# Substitutions in an antibody Fv modelled against a mycobacterial CdiI immunity protein

The site on this CdiI immunity protein domain-containing protein, from Mycobacteriaceae, mixes aromatic and aliphatic side chains with acidic and basic ones. An antibody must cover the nonpolar surface without burying charges or backbone polar groups that lack a partner. All structures and binding outcomes here come from calculation, not experiment.

Target sequence: MASTYRETINHEELEIVAWGFLRSEFTSQIYSDWPIDRRVDAYLLHYGPTRLLNDGSAYNALIDCIMANIGPALRNEPGSAPEG

Starting Fv: VH: QVQLPESGPRLVKPSETLSLTCSVSGESISSSSSFWTWIRQHPGKGLEWIGNILPSGLTTYSPSLKTRLTISIDTSKNQFYLRLNSATAADTAVYYCARLNYIRLSGRRYKYVIDVWGQGTTVTVSS VL: DIVMTQSPLSLPVTPGEPASISCRSSQSLDDDFDEIQLDWYLQKPGQSPQLLIYLDSNRASGVPDRFSGSGSGTYFTLKISRVEAEDVGVYYCMQLHKAIITFGQGTKVEIK

A model of the two together, with the target as the first chain:
Amino acid sequence: MASTYRETINHEELEIVAWGFLRSEFTSQIYSDWPIDRRVDAYLLHYGPTRLLNDGSAYNALIDCIMANIGPALRNEPGSAPEG
Amino acid sequence: QVQLPESGPRLVKPSETLSLTCSVSGESISSSSSFWTWIRQHPGKGLEWIGNILPSGLTTYSPSLKTRLTISIDTSKNQFYLRLNSATAADTAVYYCARLNYIRLSGRRYKYVIDVWGQGTTVTVSS
Amino acid sequence: DIVMTQSPLSLPVTPGEPASISCRSSQSLDDDFDEIQLDWYLQKPGQSPQLLIYLDSNRASGVPDRFSGSGSGTYFTLKISRVEAEDVGVYYCMQLHKAIITFGQGTKVEIK
């Protein structure tokens, strides 16, 4: 089946996943020596959605969304990310 | 070279707790390349996965063992541990610790494989 | 949950002849983008398992080129072009999905 399913994951769904990661243990000090992509891969493997692990364009969009929200997450402020 | 010796009591009485230690050498247990895994093999049978652990203590357990199972990690000792409560004869097996290693693939593809196994330790559950 | 089914479970061979082992995954359809990637392990008599093939077709370090892996979707095959006496043991396929490891039942390869 073609990768048409990446076209159904919209910006709000990506933000939900991005904020799930940003609130996870993978941003904690114990992982400070892990590159960001290793942390995101471990997050997706455990919490999902696992389909993003090998969907390159959806994965890149997720990384972009995470990077855009690092500032708000570091200030311990809720971003514009959907909670549900 | 990475080595994963298992240690612990080889004889466990029924209803007691089976406890094993995996001592990781040749690599930090907090390495970004690795998750840590317990696997067992019953006499004359195939491989059965028990569970994984990450440096934060995040675990994933086999559903069939989850209610009796605790895997833990001590990064300062470079060790991770298996506790299986309420042991029965059905828990008699060779127990392996193993490394799930991260492999970078071309592009954005990633995979974890078990590339290092301990030598295994036989635990017998018997009166 | 995922079940990995190997065939055959017992494979007696004559040295010099080819051998083929199959593995079928019951992969969940709700993860259409989750590419199944299969690993193969060999447990020689009296030894710990060792990685043989990863990501369907890649040989691990030190594995002779008489071993090859192939497959796609949910069906995968390990082939030995000419079996040697040192190839005896139990072969397992394995998948990691959603942090859960599943092994096939094992295929015992032995000299007949």

Numbering is sequential along each chain. Antibody residues are marked heavy or light, and unmarked residues belong to the target.

## Heavy Y112H and light A99G

Heavy Y112 in CDR-H3 rests against L45, and light A99 in CDR-L3 against H46. Predicted binding is far weaker with these substitutions, so the starting design stays. The variant cannot be placed reliably. Both changes remove nonpolar surface beside one helix, a possible cause.

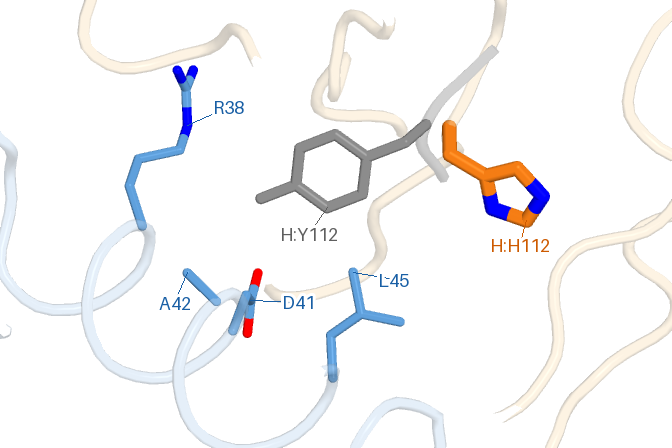
Heavy Y112H overlaid on the earlier pose near D41, A42 and L45, with the old side chain gray, the new one orange and target residues blue. Throughout, dashed lines are the polar contacts of just the one model drawn; the text counts only contacts that most of the models share.

## Heavy S31Q, heavy L58Y and light D32L

Heavy S31 grazes W34, heavy L58 in CDR-H2 lies against H46 and Y47, and light D32 has no regular partner. The calculation strongly disfavors this variant, and it is dropped. No dependable pose emerges. Tyrosine may crowd the space that leucine fills, but its effect is not isolated.

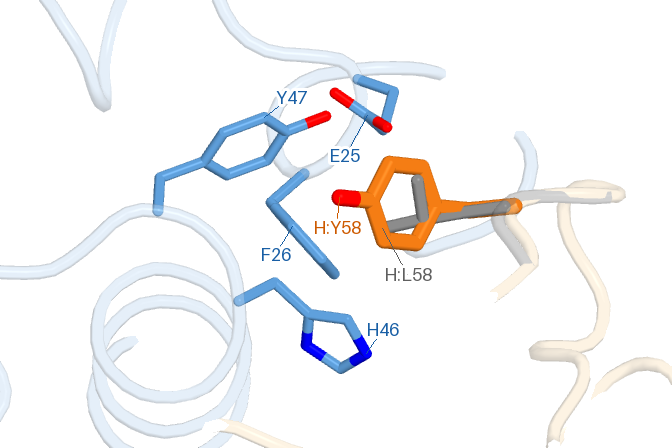
Heavy L58Y overlaid on the earlier pose among E25, F26, H46 and Y47.

## Heavy S33P and Y110R

Heavy S33 in CDR-H1 brushes R38, while heavy Y110 in CDR-H3 leans on the acidic D41. The pair is predicted to be advantageous and gives the best design so far.

Heavy P33 now sits against R38. Heavy R110 forms a salt bridge with D41, and hydrogen bonds involving backbone link it to L53 and N54. The pose shifts, bringing heavy Y112 onto L53 and light F33 onto E13. Pairing the carboxylate with a positive charge probably helps, though proline may also contribute by stiffening its loop.

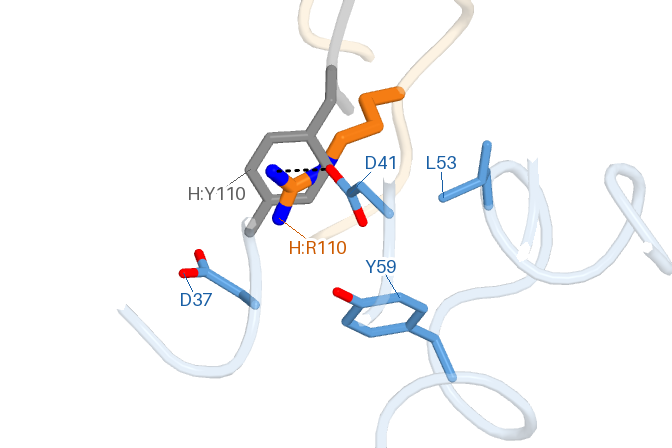
Heavy Y110R with D37, D41, L53 and Y59.

## Heavy P33Q, light F33V and light D34H

Heavy P33 contacts R38. In CDR-L1, light F33 covers E13, I16 and P49, and light D34 hydrogen-bonds to the backbone of T50 and R51. Replacing all three is expected to hurt badly, and none of the changes is kept.

Heavy Q33 gains a hydrogen bond to R38, but light V33 loses hold of the target and light H34 only skims R51 and N54. The loss of these light-chain anchors probably outweighs the new bond.

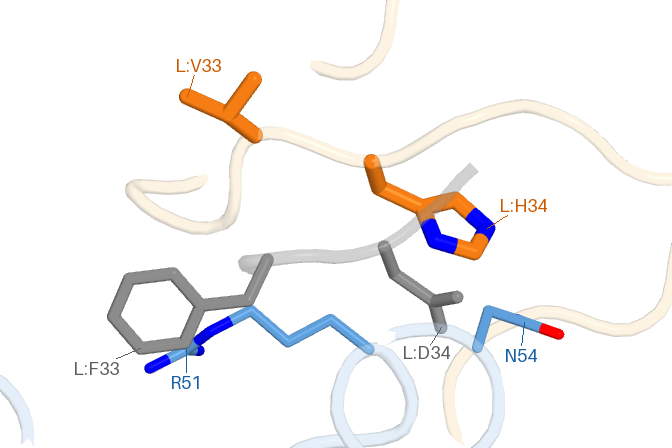
Light D34H and F33V near R51 and N54, with the earlier antibody overlaid on the new pose.

## Heavy L54I, R110K and K111G

Heavy L54 in CDR-H2 touches F26, W34 and H46, heavy R110 pairs with D41, and heavy K111 just reaches N54. This combination is predicted to diminish binding sharply and is set aside.

In a shifted pose, heavy I54 retains only F26 and heavy G111 has no steady contact. Heavy K110 keeps the salt bridge but loses the backbone bond to L53. Preserving charge is not enough here, perhaps because side-chain shape and loop conformation also matter.

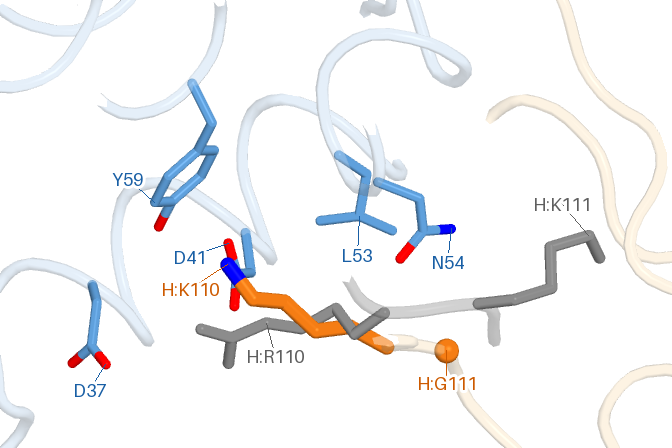
Heavy R110K and K111G with D37, D41, L53, N54 and Y59.

## Heavy L54P, heavy S56T and light F33T

Heavy L54 lies against F26, W34 and H46, heavy S56 hydrogen-bonds to Y31, and light F33 spans E13, I16 and P49. The variant is predicted to be severely damaging and is discarded. Its position on the target is uncertain, plausibly because two hydrophobic contacts are disturbed at once.

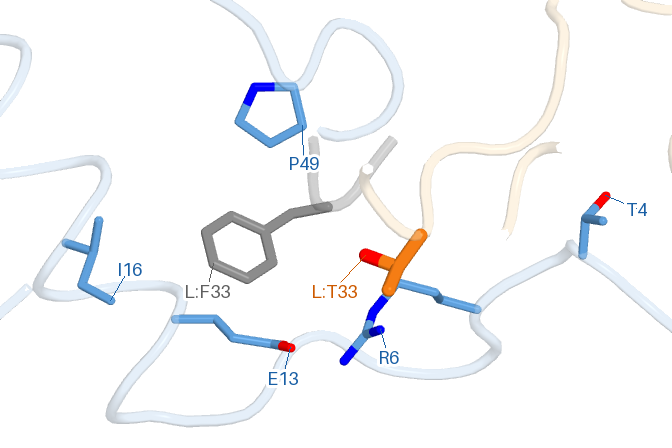
Light F33T overlaid on the earlier pose near R6, E13, I16 and P49.

## Light S28A, D30W and A99N

Light S28 makes no lasting contact, and light D30 grazes Y5 and R6. Light A99 touches H46 and shares a backbone hydrogen bond with L45. Predicted binding is weaker, so the best design so far stands.

Light N99 keeps the backbone bond and adds a hydrogen bond to H46, while light A28 and W30 find no partner. Heavy L54 and light K98 leave H46, but contacts form elsewhere, so these changes do not clearly explain the decline.

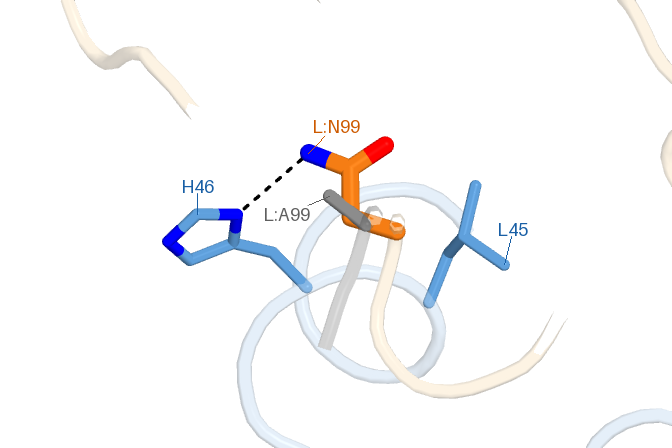
Light A99N beside L45 and H46.

## Heavy P33G and light K98R

Heavy P33 rests on R38, and light K98 in CDR-L3 on H46. The pair is disfavored by the calculation and is not carried forward.

Light R98 hydrogen-bonds to the Y47 backbone, but heavy G33 makes only glancing contact with W34 and R38. Heavy S32 also loses its hydrogen bond to R38. Glycine may leave CDR-H1 too flexible.

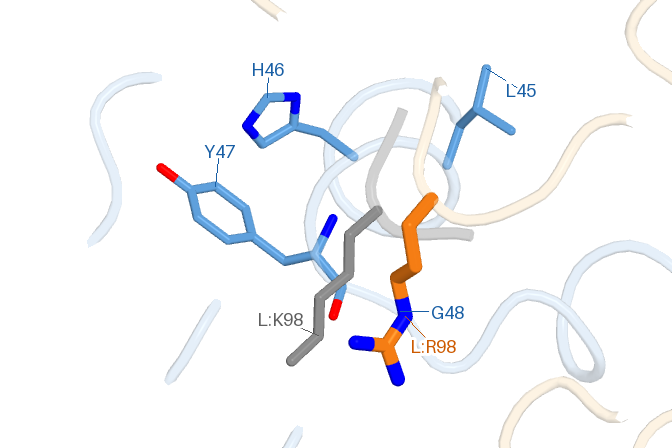
Light K98R with L45, H46, Y47 and G48.

## Heavy P55F, heavy Y102M and light Q37H

Heavy P55 in CDR-H2 only skims W34 and R38, and heavy Y102 has no steady partner in this pose. Light Q37 touches R51 and hydrogen-bonds to N54. Together the substitutions are predicted to boost binding, and this variant becomes the best design so far.

Heavy F55 spreads across I30, Y31 and W34, while heavy M102 and light H37 make only faint contacts. Covering this hydrophobic patch with an aromatic ring is the likeliest source of the gain, although no variant tests it alone.

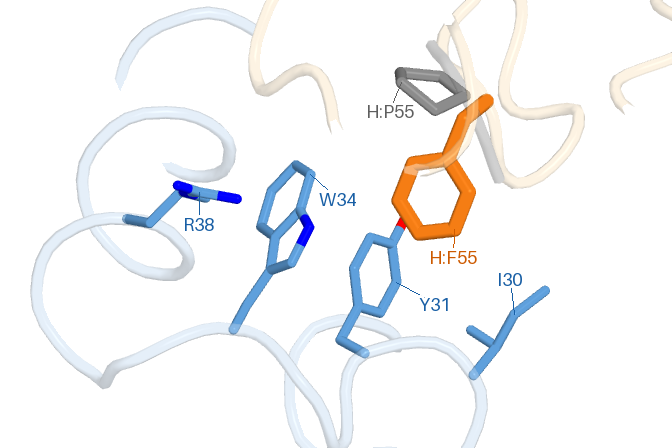
Heavy P55F with I30, Y31, W34 and R38.

## Heavy F35Y and light D32S

Heavy F35 in CDR-H1 sits against A42 and L45, and light D32 brushes P49. Predicted binding is essentially unchanged, and the variant is not adopted.

Heavy Y35 hydrogen-bonds to H46, while heavy T60 loses its bond to that residue, so the two effects may cancel. Light S32 has no regular contact.

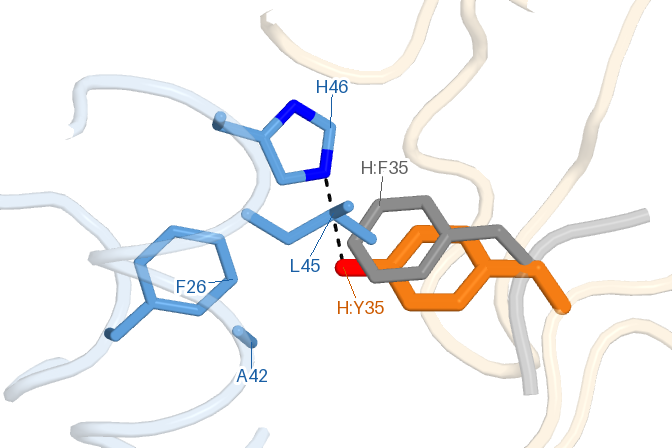
Heavy F35Y with F26, A42, L45 and H46.

## Heavy F35Y, heavy T60S and light K98R

Heavy F35 contacts A42 and L45, heavy T60 hydrogen-bonds to H46, and light K98 now lies against Y47. The changes are predicted to be tolerated without benefit, leaving the best design so far in place.

Heavy Y35 takes over the H46 bond as heavy S60 withdraws, and light R98 again bonds to the Y47 backbone. Its tolerance here suggests that heavy P33G drove the earlier decline, though the surrounding design differs.

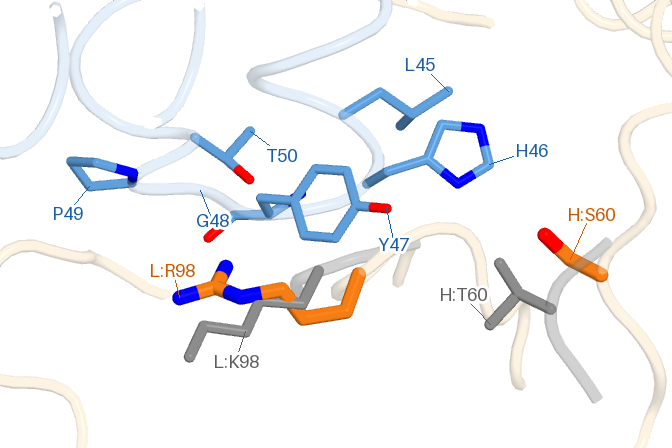
Light K98R and heavy T60S near L45, H46, Y47 and P49.

## Heavy F35Y, T59P and M102I

Heavy F35 covers A42 and L45, heavy T59 grazes H46, and heavy M102 grazes D41. The calculation shows no clear preference, so nothing is carried forward.

Heavy Y35 again replaces heavy T60 as the partner of H46, and heavy P59 has no steady contact. Heavy I102 settles against D41, but a hydrocarbon probably offers that carboxylate little.

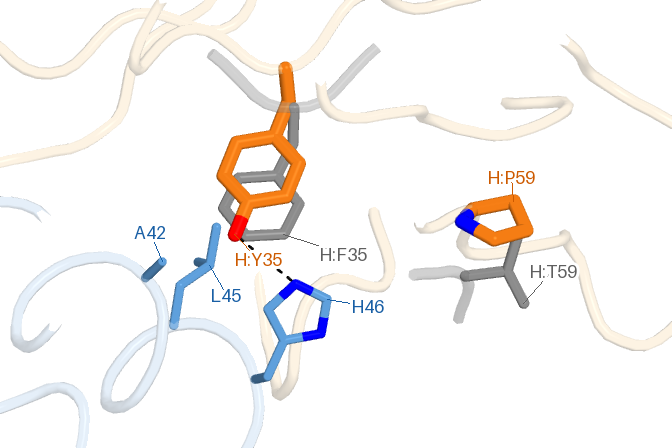
Heavy F35Y and T59P near A42, L45 and H46.

## Heavy R110Y, light D34E and light A99H

Heavy R110 pairs with D41 and touches L53 and Y59. Light D34 bonds to the backbone of T50 and R51, and light A99 to that of L45. These substitutions are expected to hurt binding greatly and are rejected.

The model yields no trustworthy complex. Tyrosine cannot form the salt bridge, but the starting design accommodates it, so the larger light-chain residues may share the blame.

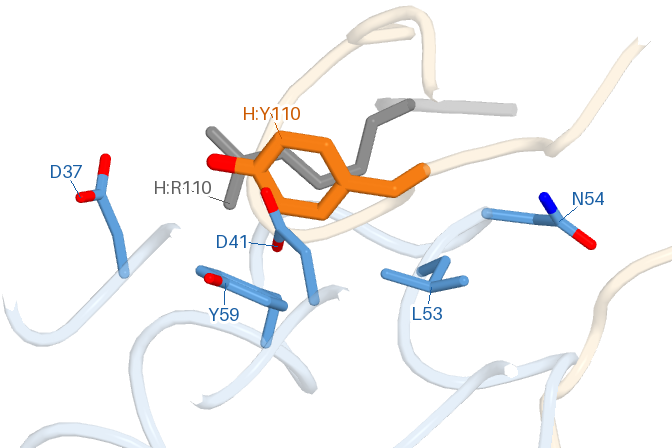
Heavy R110Y overlaid on the earlier pose with D37, D41, L53, N54 and Y59.

## Heavy S31N, heavy Y112R and light H97Y

Heavy Y112 lies against D41, L45 and L53, while heavy S31 and light H97 lightly touch R38 and T50, respectively. Predicted binding is much weaker, and the variant is dropped. Its placement is unresolved. A charged arginine may be a poor replacement for a ring beside two leucines, even with D41 nearby.

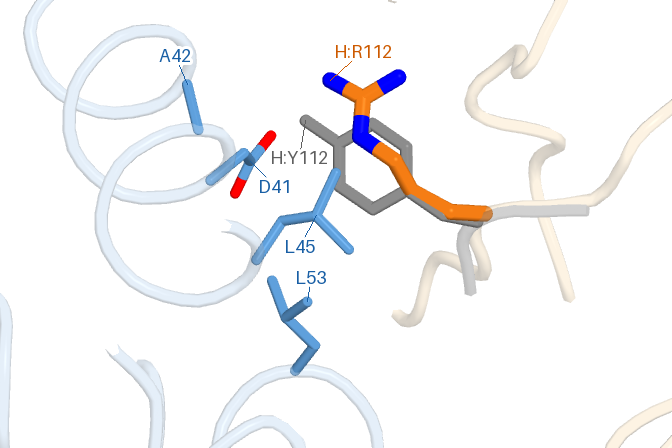
Heavy Y112R overlaid on the earlier pose with D41, A42, L45 and L53.

## Heavy F55R, heavy Y112R and light D30R

Heavy F55 covers I30, Y31 and W34, heavy Y112 meets D41, L45 and L53, and light D30 has no regular partner. The three arginines are strongly disfavored by the calculation and are not kept. No convincing pose is found, probably because charges replace two rings on largely nonpolar surfaces.

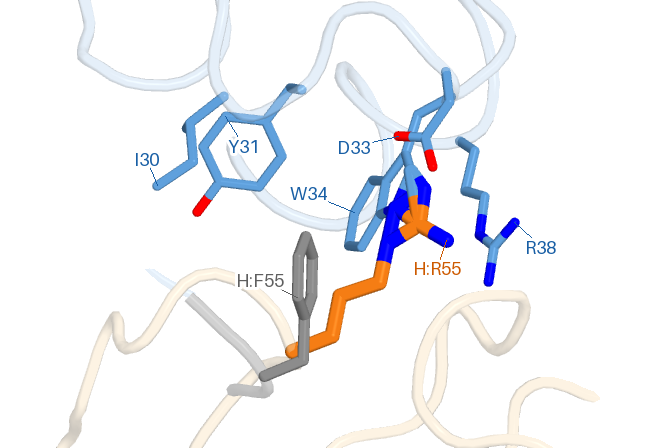
Heavy F55R overlaid on the earlier pose with I30, Y31, W34 and R38.

## Heavy F35Y and M102I

Heavy F35 rests on A42 and L45, and heavy M102 just reaches D41. The pair is predicted to be neutral, so the best design so far remains.

Heavy I102 contacts D41, and heavy Y35 bonds to H46. As in every variant with this tyrosine, the heavy T60 bond disappears and heavy L54 leaves F26, which suggests an even trade.

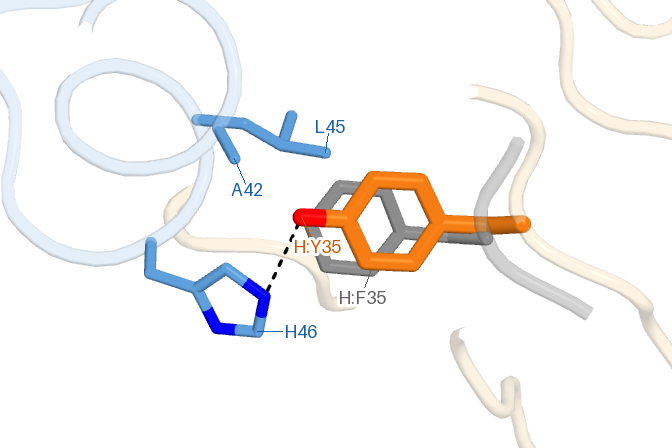
Heavy F35Y with A42, L45 and H46.

## The final design

The best design overall carries heavy S33P, P55F, Y102M and Y110R, plus light Q37H. Its predicted binding is far stronger than that of the starting Fv, and its interface is modelled with confidence.

Final Fv: VH: QVQLPESGPRLVKPSETLSLTCSVSGESISSSPSFWTWIRQHPGKGLEWIGNILFSGLTTYSPSLKTRLTISIDTSKNQFYLRLNSATAADTAVYYCARLNMIRLSGRRRKYVIDVWGQGTTVTVSS VL: DIVMTQSPLSLPVTPGEPASISCRSSQSLDDDFDEIHLDWYLQKPGQSPQLLIYLDSNRASGVPDRFSGSGSGTYFTLKISRVEAEDVGVYYCMQLHKAIITFGQGTKVEIK

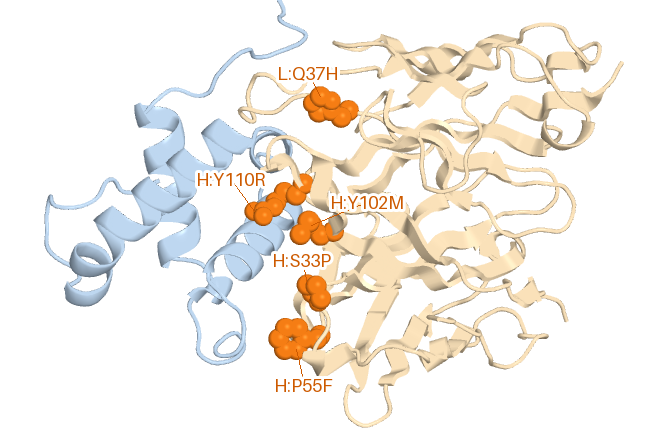
The whole final complex, with the target pale blue, the antibody pale orange and side chains that differ from the start as orange spheres.

## What the predictions favor for this target

Because substitutions come in groups, these preferences are inferences. The predictions favor hydrophobic cover for F26, I30, Y31 and W34, supplied by leucine at heavy 54 and phenylalanine at heavy 55, with heavy S56 hydrogen-bonding to Y31. Around L45 they favor aromatic rings: tyrosine at heavy 112, and either phenylalanine or tyrosine at heavy 35.

Arginines suit the acidic residues, with heavy R110 pairing with D41 and heavy R104 with D37. Proline at heavy 33 suits the contact with R38. On the light chain, the favored arrangement has F33 against E13 and P49, the short carboxylate of D34 at the T50 and R51 backbone, and a small A99 beside L45.

The predictions argue against putting charges on the hydrophobic patches, shrinking the aromatic anchors or loosening CDR-H1 with glycine. A new hydrogen bond to H46 brings no predicted gain when it only replaces an existing one.